# Design review: a helical minibinder against EspC

The target was the excreted virulence factor EspC from Micromonosporaceae, a protein associated with type VII (ESX) secretion. The sequence used may represent only one domain.

Target sequence: MHAYPSKMTGIGQRLQGVADQAKGDADAQKAGFEKAGTGNDGFTVVSAAAQAATDWHAQVVTVAGRVKSAGGGLIQAAADIKGTDEDNERGMPVVPVIAA

Starting binder sequence: QDSRKKRTLKFLKILLKSKKDDERYLNKLASIIDEFKRLIDDDDDDDDDDADAEEEVLEEIEEIKAEFYKSHEKRLSNLKKEL

The predicted pose of the binder on its target:
Amino acid sequence: MHAYPSKMTGIGQRLQGVADQAKGDADAQKAGFEKAGTGNDGFTVVSAAAQAATDWHAQVVTVAGRVKSAGGGLIQAAADIKGTDEDNERGMPVVPVIAA
Amino acid sequence: QDSRKKRTLKFLKILLKSKKDDERYLNKLASIIDEFKRLIDDDDDDDDDDADAEEEVLEEIEEIKAEFYKSHEKRLSNLKKEL
């Protein structure tokens, strides 16, 4: 009762929004980088920068996925507290927080 | 000519924009964390199991923010080594 379920839902939705925006921007940056990198054979600095940009994209997408999952978990927890549950709201797996 | 240098500068500009985007997302996460802390702080001292669950969710979000920051610093460190 103390988490104010509707406010918990709002926070969860904001987390998902941040995650979606971060992934979208990372995808756009990767696309821009690939376009700029075309035809750069034999240049060690360019090759190293391209590899770093690929790792950059992968790391952002991975962390954004965790942010989105946490947001979904918060929304689900809010629904469980209220007893409010729409049949369509359970589309994504959630990694539960397992406290010692 | 200096087409290699021009392409390297273009790559650096894209990576610097990625750095600025990361910083923006960290600020948004910090704002969300502050709001969640205020939500928990507005609860009276009703001592029940839900208070522990709320603190665990907050801790998870803070851990994710710290992981995002750590990944950001690692990406910057790796780029600096390559340049």

The site lay mostly along the target's helices and took in a loop around T38 to F43. It was rich in alanine and valine, interspersed with aromatic residues such as Y4, F33 and W56 and charged ones such as R14, D25 and R66.

The binder had 83 residues, arranged as two helices joined by an acidic loop, and it began without a dependable placement on the target. Every structure and effect reported here rested on a computed assessment of the interface, not on measurement. In each round, a script made substitutions in the best binder so far, called the incumbent, and the variant was compared with it.

## The binder's helices and connecting loop

Round 1 combined D49L in the loop with I64V in helix 2. With the starting placement uncertain, neither original residue had an assignable partner. Carrying both, the binder was predicted to attach less firmly. The pair removed a charge and shortened a hydrophobic side chain, but no reliable complex emerged to explain the loss.

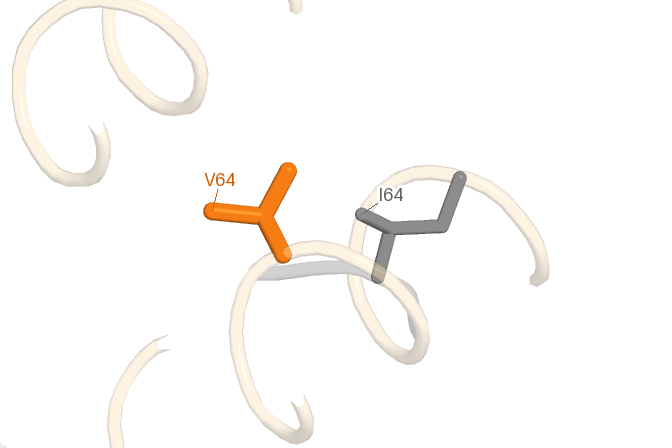
I64V, with the old binder overlaid on the new pose, the old side chain gray and the new one orange; target residues, blue in close-ups, were too distant to draw. Each close-up shows one of several predicted models, with close polar atoms joined by dashes; the text goes by what most predictions agree on, which may be fewer bonds.

Round 2 made F11Y, K28N and I32A along helix 1, where contacts were likewise unknown. The mutant's predicted binding was diminished, and its position stayed unresolved. Trimming isoleucine to alanine may have cost useful hydrophobic surface, though any of the three substitutions could have been responsible.

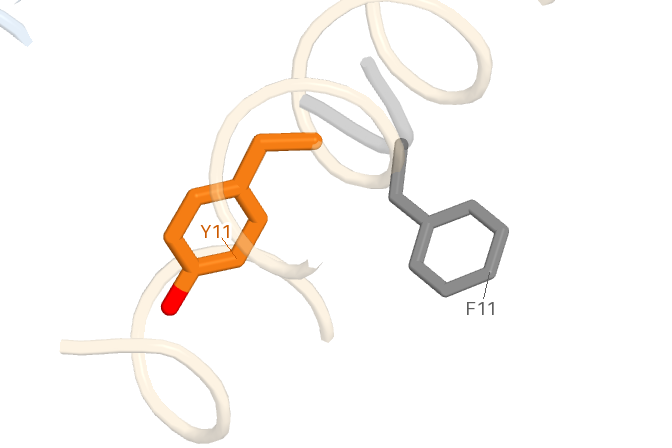
F11Y, with the old binder overlaid on the new pose and no target residue near enough to draw.

Round 3 paired F11Y with E67M in helix 2, adding a hydroxyl to a ring and removing a negative charge, both at positions without established partners. The variant was dropped, as it was expected to bind worse. Its placement was too uncertain to suggest why.

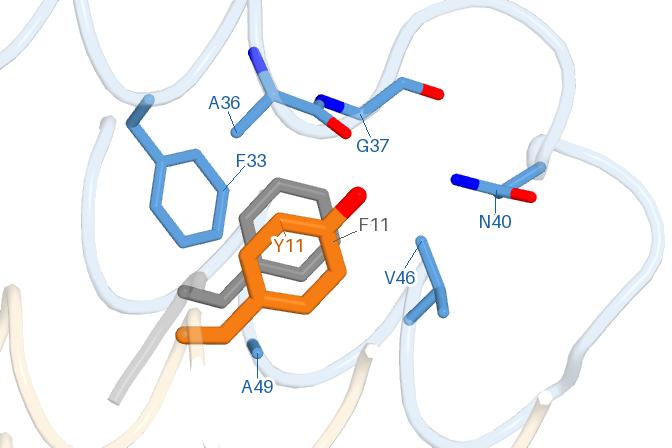
F11Y beside target F33, A36, G37, N40, V46 and A49.

Round 4 tried I14L in helix 1 and N78I near the end of helix 2, again with no earlier contacts to go on. According to the prediction, the pair made the binder no better or worse at holding the target. The complex remained ill defined, and the starting design stayed the incumbent.

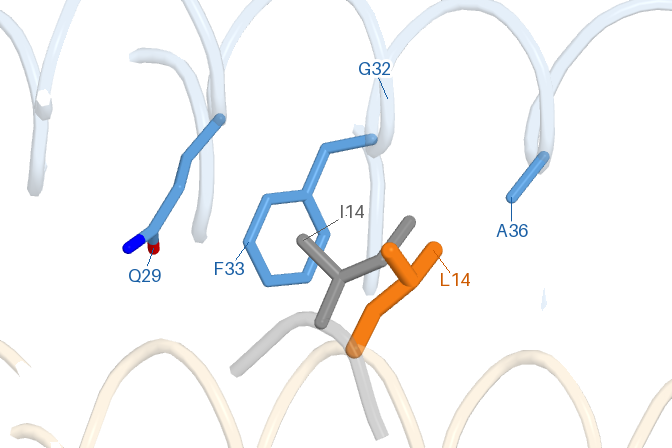
I14L near target Q29, G32, F33 and A36.

Round 5 introduced I32E and E35D, about a turn apart on helix 1 and without known partners. With these, the binder was modelled as attaching less firmly. It found no settled position, so a penalty for replacing a hydrophobic residue with a charged one was only a guess.

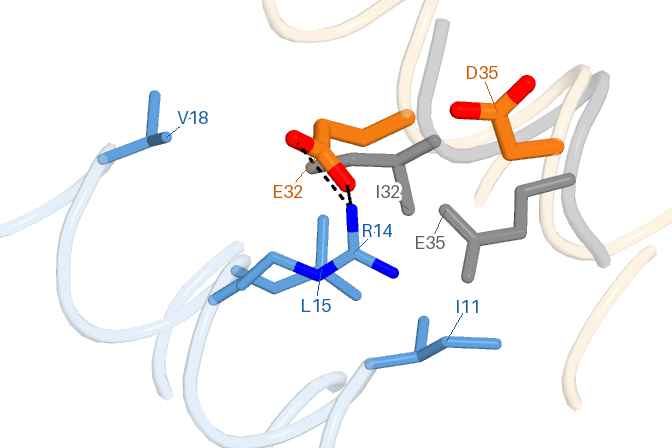
I32E and E35D with target I11, R14, L15 and V18.

Round 6 put S18V in helix 1 and D46S in the loop, replacing polar residues whose contacts were undetermined. Computed binding was diminished in this mutant. It gave no trustworthy interface from which to separate the two effects.

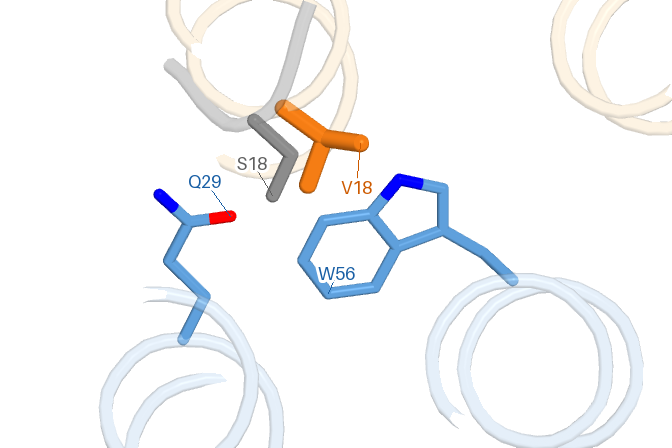
S18V near target Q29 and W56.

Round 7 brought together F36M in helix 1, D49L in the loop and E82V at the tip of helix 2. None of the old residues had a defined partner. The variant was a keeper, predicted to bind better, and became the incumbent. A credible complex now appeared, with binder M36 against target I11, while binder L49 and V82 made no consistent contact. Flexible methionine may have fitted there more easily than a rigid ring, but it was never tested alone.

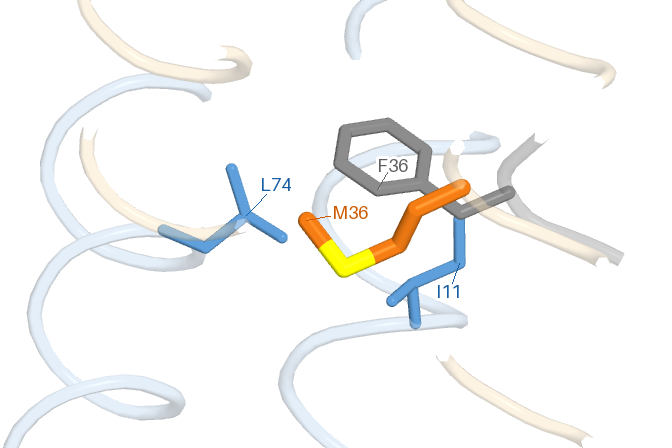
F36M with target I11 and L74.

## Around the target's aromatic and charged residues

Round 8 made R4L and L76F, at opposite ends of the binder's sequence. R4 had rested against target F43, and L76 against target W56. The prediction had this pair making the binder worse at holding the target, and the placement became uncertain again. Both substitutions looked chemically reasonable beside aromatic rings, so the contacts did not explain the result.

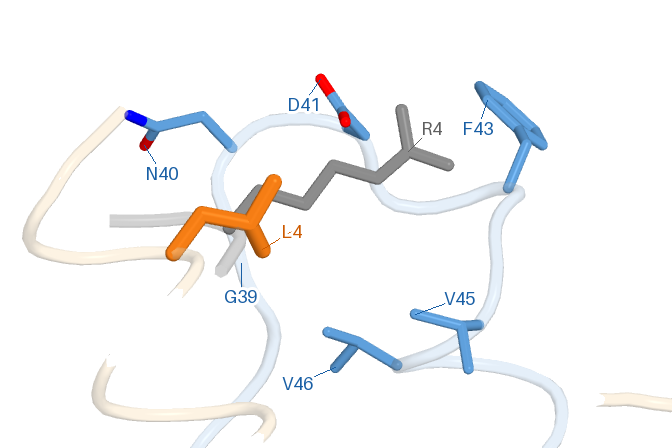
R4L near target G39, N40, D41, F43, V45 and V46.

Round 9 removed two acids through E35A and E67V. Binder E35 had lain against target I11, while E67 had formed a salt bridge with target R66. Carrying the pair, the binder was expected to attach far less firmly. No reliable pose survived, plausibly because valine could not pair with arginine and alanine offered little reach.

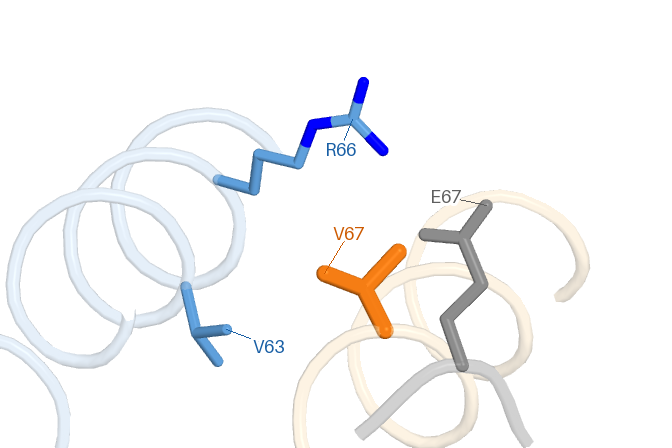
E67V beside target V63 and R66.

Round 10 placed S18I and K28N in helix 1. Binder S18 had hydrogen-bonded to target Q29 and touched target W56, and K28 had leaned on target V18. The mutant's predicted binding was enhanced, and it became the incumbent. Binder I18 nestled against target F33, A53 and W56, while N28 kept the contact with target V18. Nearby, binder Y25 exchanged a hydrogen bond to target D25 for packing against target V18 and V63.

Isoleucine probably suited this aromatic patch better than serine did. However, valine at that position and K28N had each appeared in losing combinations, so the surrounding sequence may have mattered too.

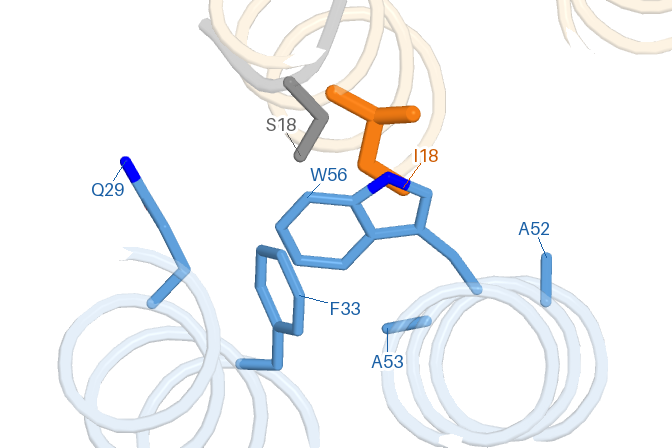
S18I among target Q29, F33, A52, A53 and W56.

Round 11 combined R7A, I14L and Y25D in helix 1. R7 had grazed target F43, I14 had met target F33, and Y25 had covered target V18, A22 and V63. The variant was dropped, with far worse predicted binding. The pose shifted, putting binder A7 against target N40 and L14 against target G32 and F33. Binder D25 still touched target A22 but sat close to the target's own D25. Lost ring packing and repulsion between the acids were likely contributors.

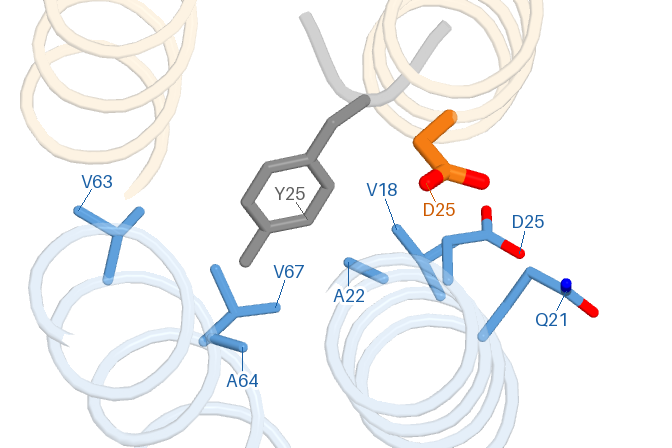
Y25D with target V18, Q21, A22, D25, V63, A64 and V67.

## Along the target's helical faces

Round 12 made F11I and L29V in helix 1, where F11 had contacted target A49 and L29 had contacted target V67. According to the prediction, the binder became far worse at holding the target. It could no longer be placed with confidence. Both replacements were smaller and branched next to the backbone, which may have reduced their reach and destabilized the helix.

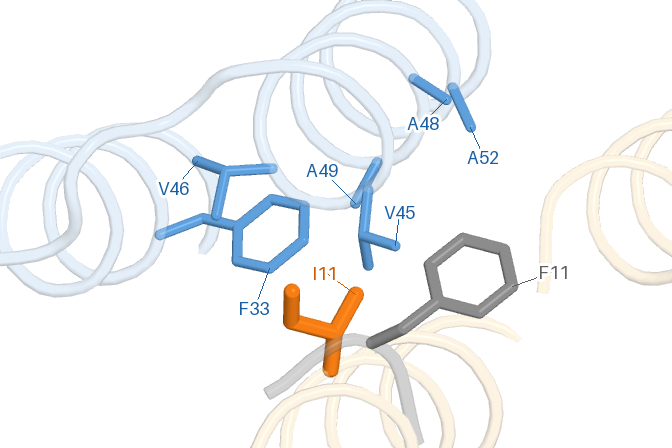
F11I near target F33, V45, V46, A48, A49 and A52.

Round 13 paired L39V with E67P. Late in helix 1, L39 had fitted among target Y4, K7 and I11, while E67 had held its salt bridge to target R66. So altered, the binder was predicted to attach far less firmly, and its pose lost definition. Proline removed the charge and probably disrupted helix 2, and valine may have been too short to stand in for leucine.

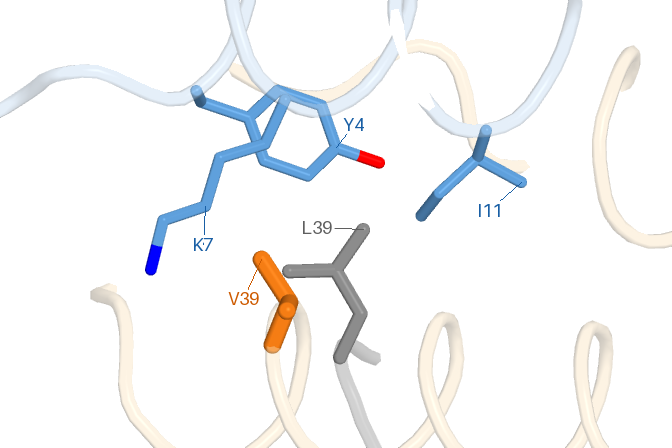
L39V beside target Y4, K7 and I11.

Round 14 tried S31Q in helix 1 and I64L in helix 2. S31 had hydrogen-bonded to target R14, and I64 had lain across target V63, R66 and V67. Modelled binding was diminished in the mutant. Binder Q31 only brushed target R14, L64 lost target V63, and L39 parted from target Y4. Side-chain length and shape seemed to matter even when the chemical class was preserved.

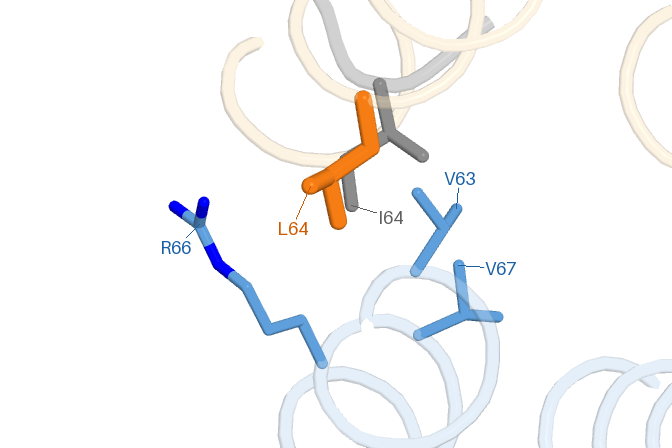
I64L with target V63, R66 and V67.

Round 15 put E54D and N78I toward opposite ends of helix 2. E54 had hydrogen-bonded to target Y4 and pressed against target Y4 and M8, whereas N78 had lacked a regular partner. The variant was a keeper, predicted to bind far better, and took over as incumbent. Binder D54 retained the hydrogen bond, and I78 lightly touched target A48, A49 and A52. Binder L39 gained target M8, while I18 lost target F33.

The shorter acid may have let its neighbours settle closer, and isoleucine may have suited the alanine patch. These modest changes did not fully explain so large a gain, and N78I had brought no benefit alongside I14L in round 4.

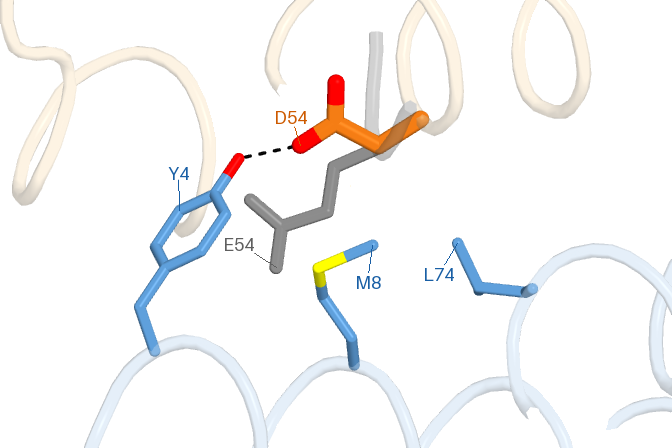
E54D near target Y4, M8 and L74.

## The target's loop and hydrophobic patches

Round 16 made R7L, F11Y and L29M in helix 1. R7 had hydrogen-bonded to the backbone of target A36 and T38 and touched target V46. F11 had sat among target A36, G37, V46, A49 and A50, and L29 against target V67. The prediction made this binder far worse at holding the target.

Binder L7 met target A36, N40 and F43 but could not supply the hydrogen bonds. Y11 now lay against target F33, A36, V45 and A49, and M29 only skimmed target V18 and V67. Every variant containing F11Y had lost, suggesting that a hydroxyl was unwelcome in this nonpolar patch, although it was never isolated.

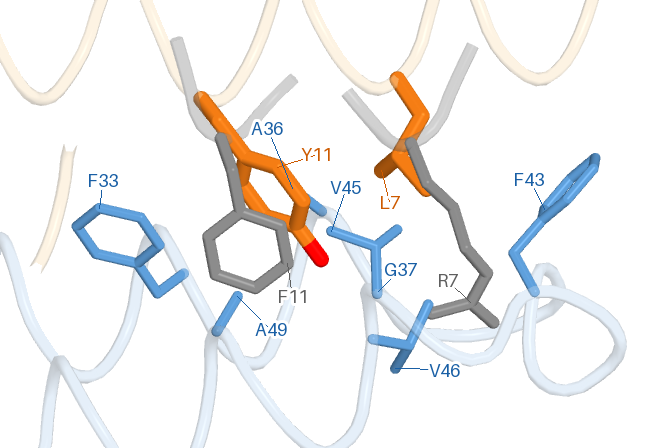
F11Y and R7L with target F33, A36, G37, F43, V45, V46 and A49.

Round 17 combined I14Y and I32E in helix 1. I14 had rested on target F33, and I32 on target R14, L15 and V18. Carrying both, the binder was computed to attach far less firmly. Binder Y14 touched target G32 and F33. E32 gained a salt bridge to target R14 but lost target V18, and binder S31 gave up its hydrogen bond to that arginine. The new charge pair apparently could not offset placing an acid beside hydrophobic residues, though the bulkier tyrosine may also have hurt.

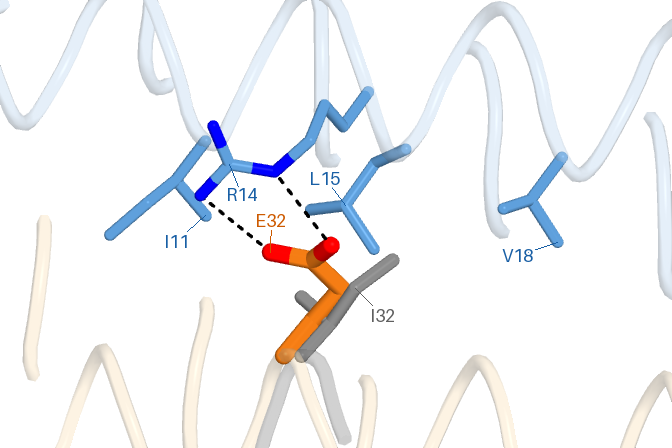
I32E among target I11, R14, L15 and V18.

Round 18 introduced A53I and F68I in helix 2. Binder A53 had just reached target A77, while F68 had spanned target Q59, V60 and V63. Predicted binding was roughly preserved in the mutant, and the incumbent stayed. Binder I53 sat more fully against target A77, I68 kept only target V63, and new packing appeared elsewhere, including binder D54 against target Y4. The gains and losses may have cancelled.

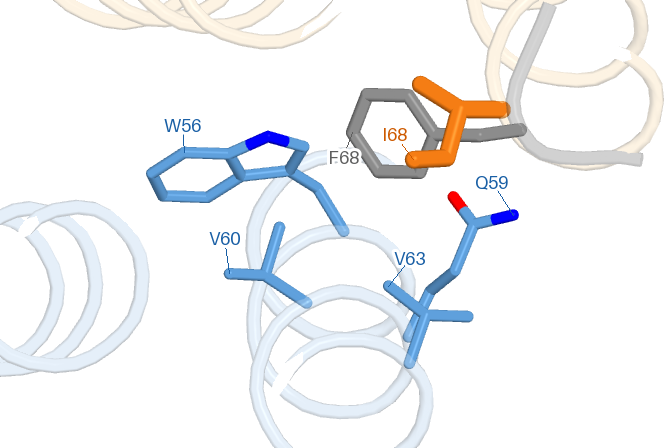
F68I beside target W56, Q59, V60 and V63.

Round 19 made I32A in helix 1 with I64V and K74N in helix 2. I32 had contacted target R14, L15 and V18, I64 had contacted target V63, R66 and V67, and K74 had had no lasting partner. The variant was dropped, as it was expected to bind far worse. Binder A32 scarcely reached target R14 and L15, whereas V64 kept the same partners and N74 remained unengaged. Lost bulk at binder position 32 was the likeliest cause, consistent with round 2.

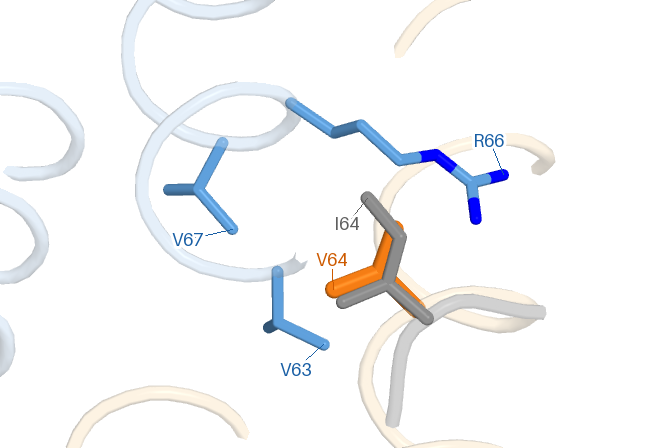
I64V with target V63, R66 and V67.

## The whole interface

The best design was the incumbent from round 15, carrying S18I, K28N, F36M, D49L, E54D, N78I and E82V. It had a confidently modelled interface and was predicted to bind far better than the starting design.

Final binder sequence: QDSRKKRTLKFLKILLKIKKDDERYLNNLASIIDEMKRLIDDDDDDDDLDADADEEVLEEIEEIKAEFYKSHEKRLSILKKVL

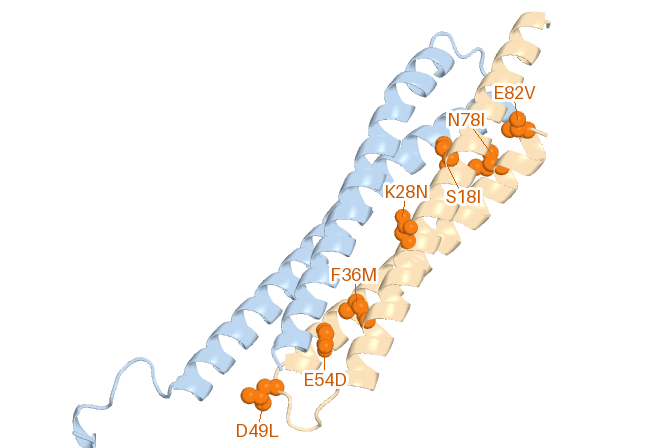
The final complex, with the target pale blue, the binder pale orange and side chains that differ from the start as orange spheres.

The predictions favored a long hydrophobic face shared between the binder's helices. On helix 1, this meant phenylalanine at position 11 over the small residues around target A36 and A49, isoleucine at 18 beside target W56, and tyrosine at 25 across target V18, A22 and V63. Further along, sizeable aliphatic side chains at binder positions 32, 36 and 39 covered the stretch from target Y4 to V18. On helix 2, I64 lay across target V63 and V67, while the ring at binder position 68 appeared replaceable, at least alongside A53I.

The favored polar residues had specific partners: binder R7 with the backbone of target A36 and T38, binder S31 and E35 with target R14, binder D54 with target Y4, and binder E67 with target R66.

The predictions disfavored variants that shrank the hydrophobic side chains of helix 1, added a hydroxyl at binder position 11, put an acid at 25 or 32, or removed the acid at 67. Because every round combined substitutions, these preferences remained inferences, best supported at binder positions 11, 32 and 67, where different replacements repeatedly accompanied weaker predicted binding.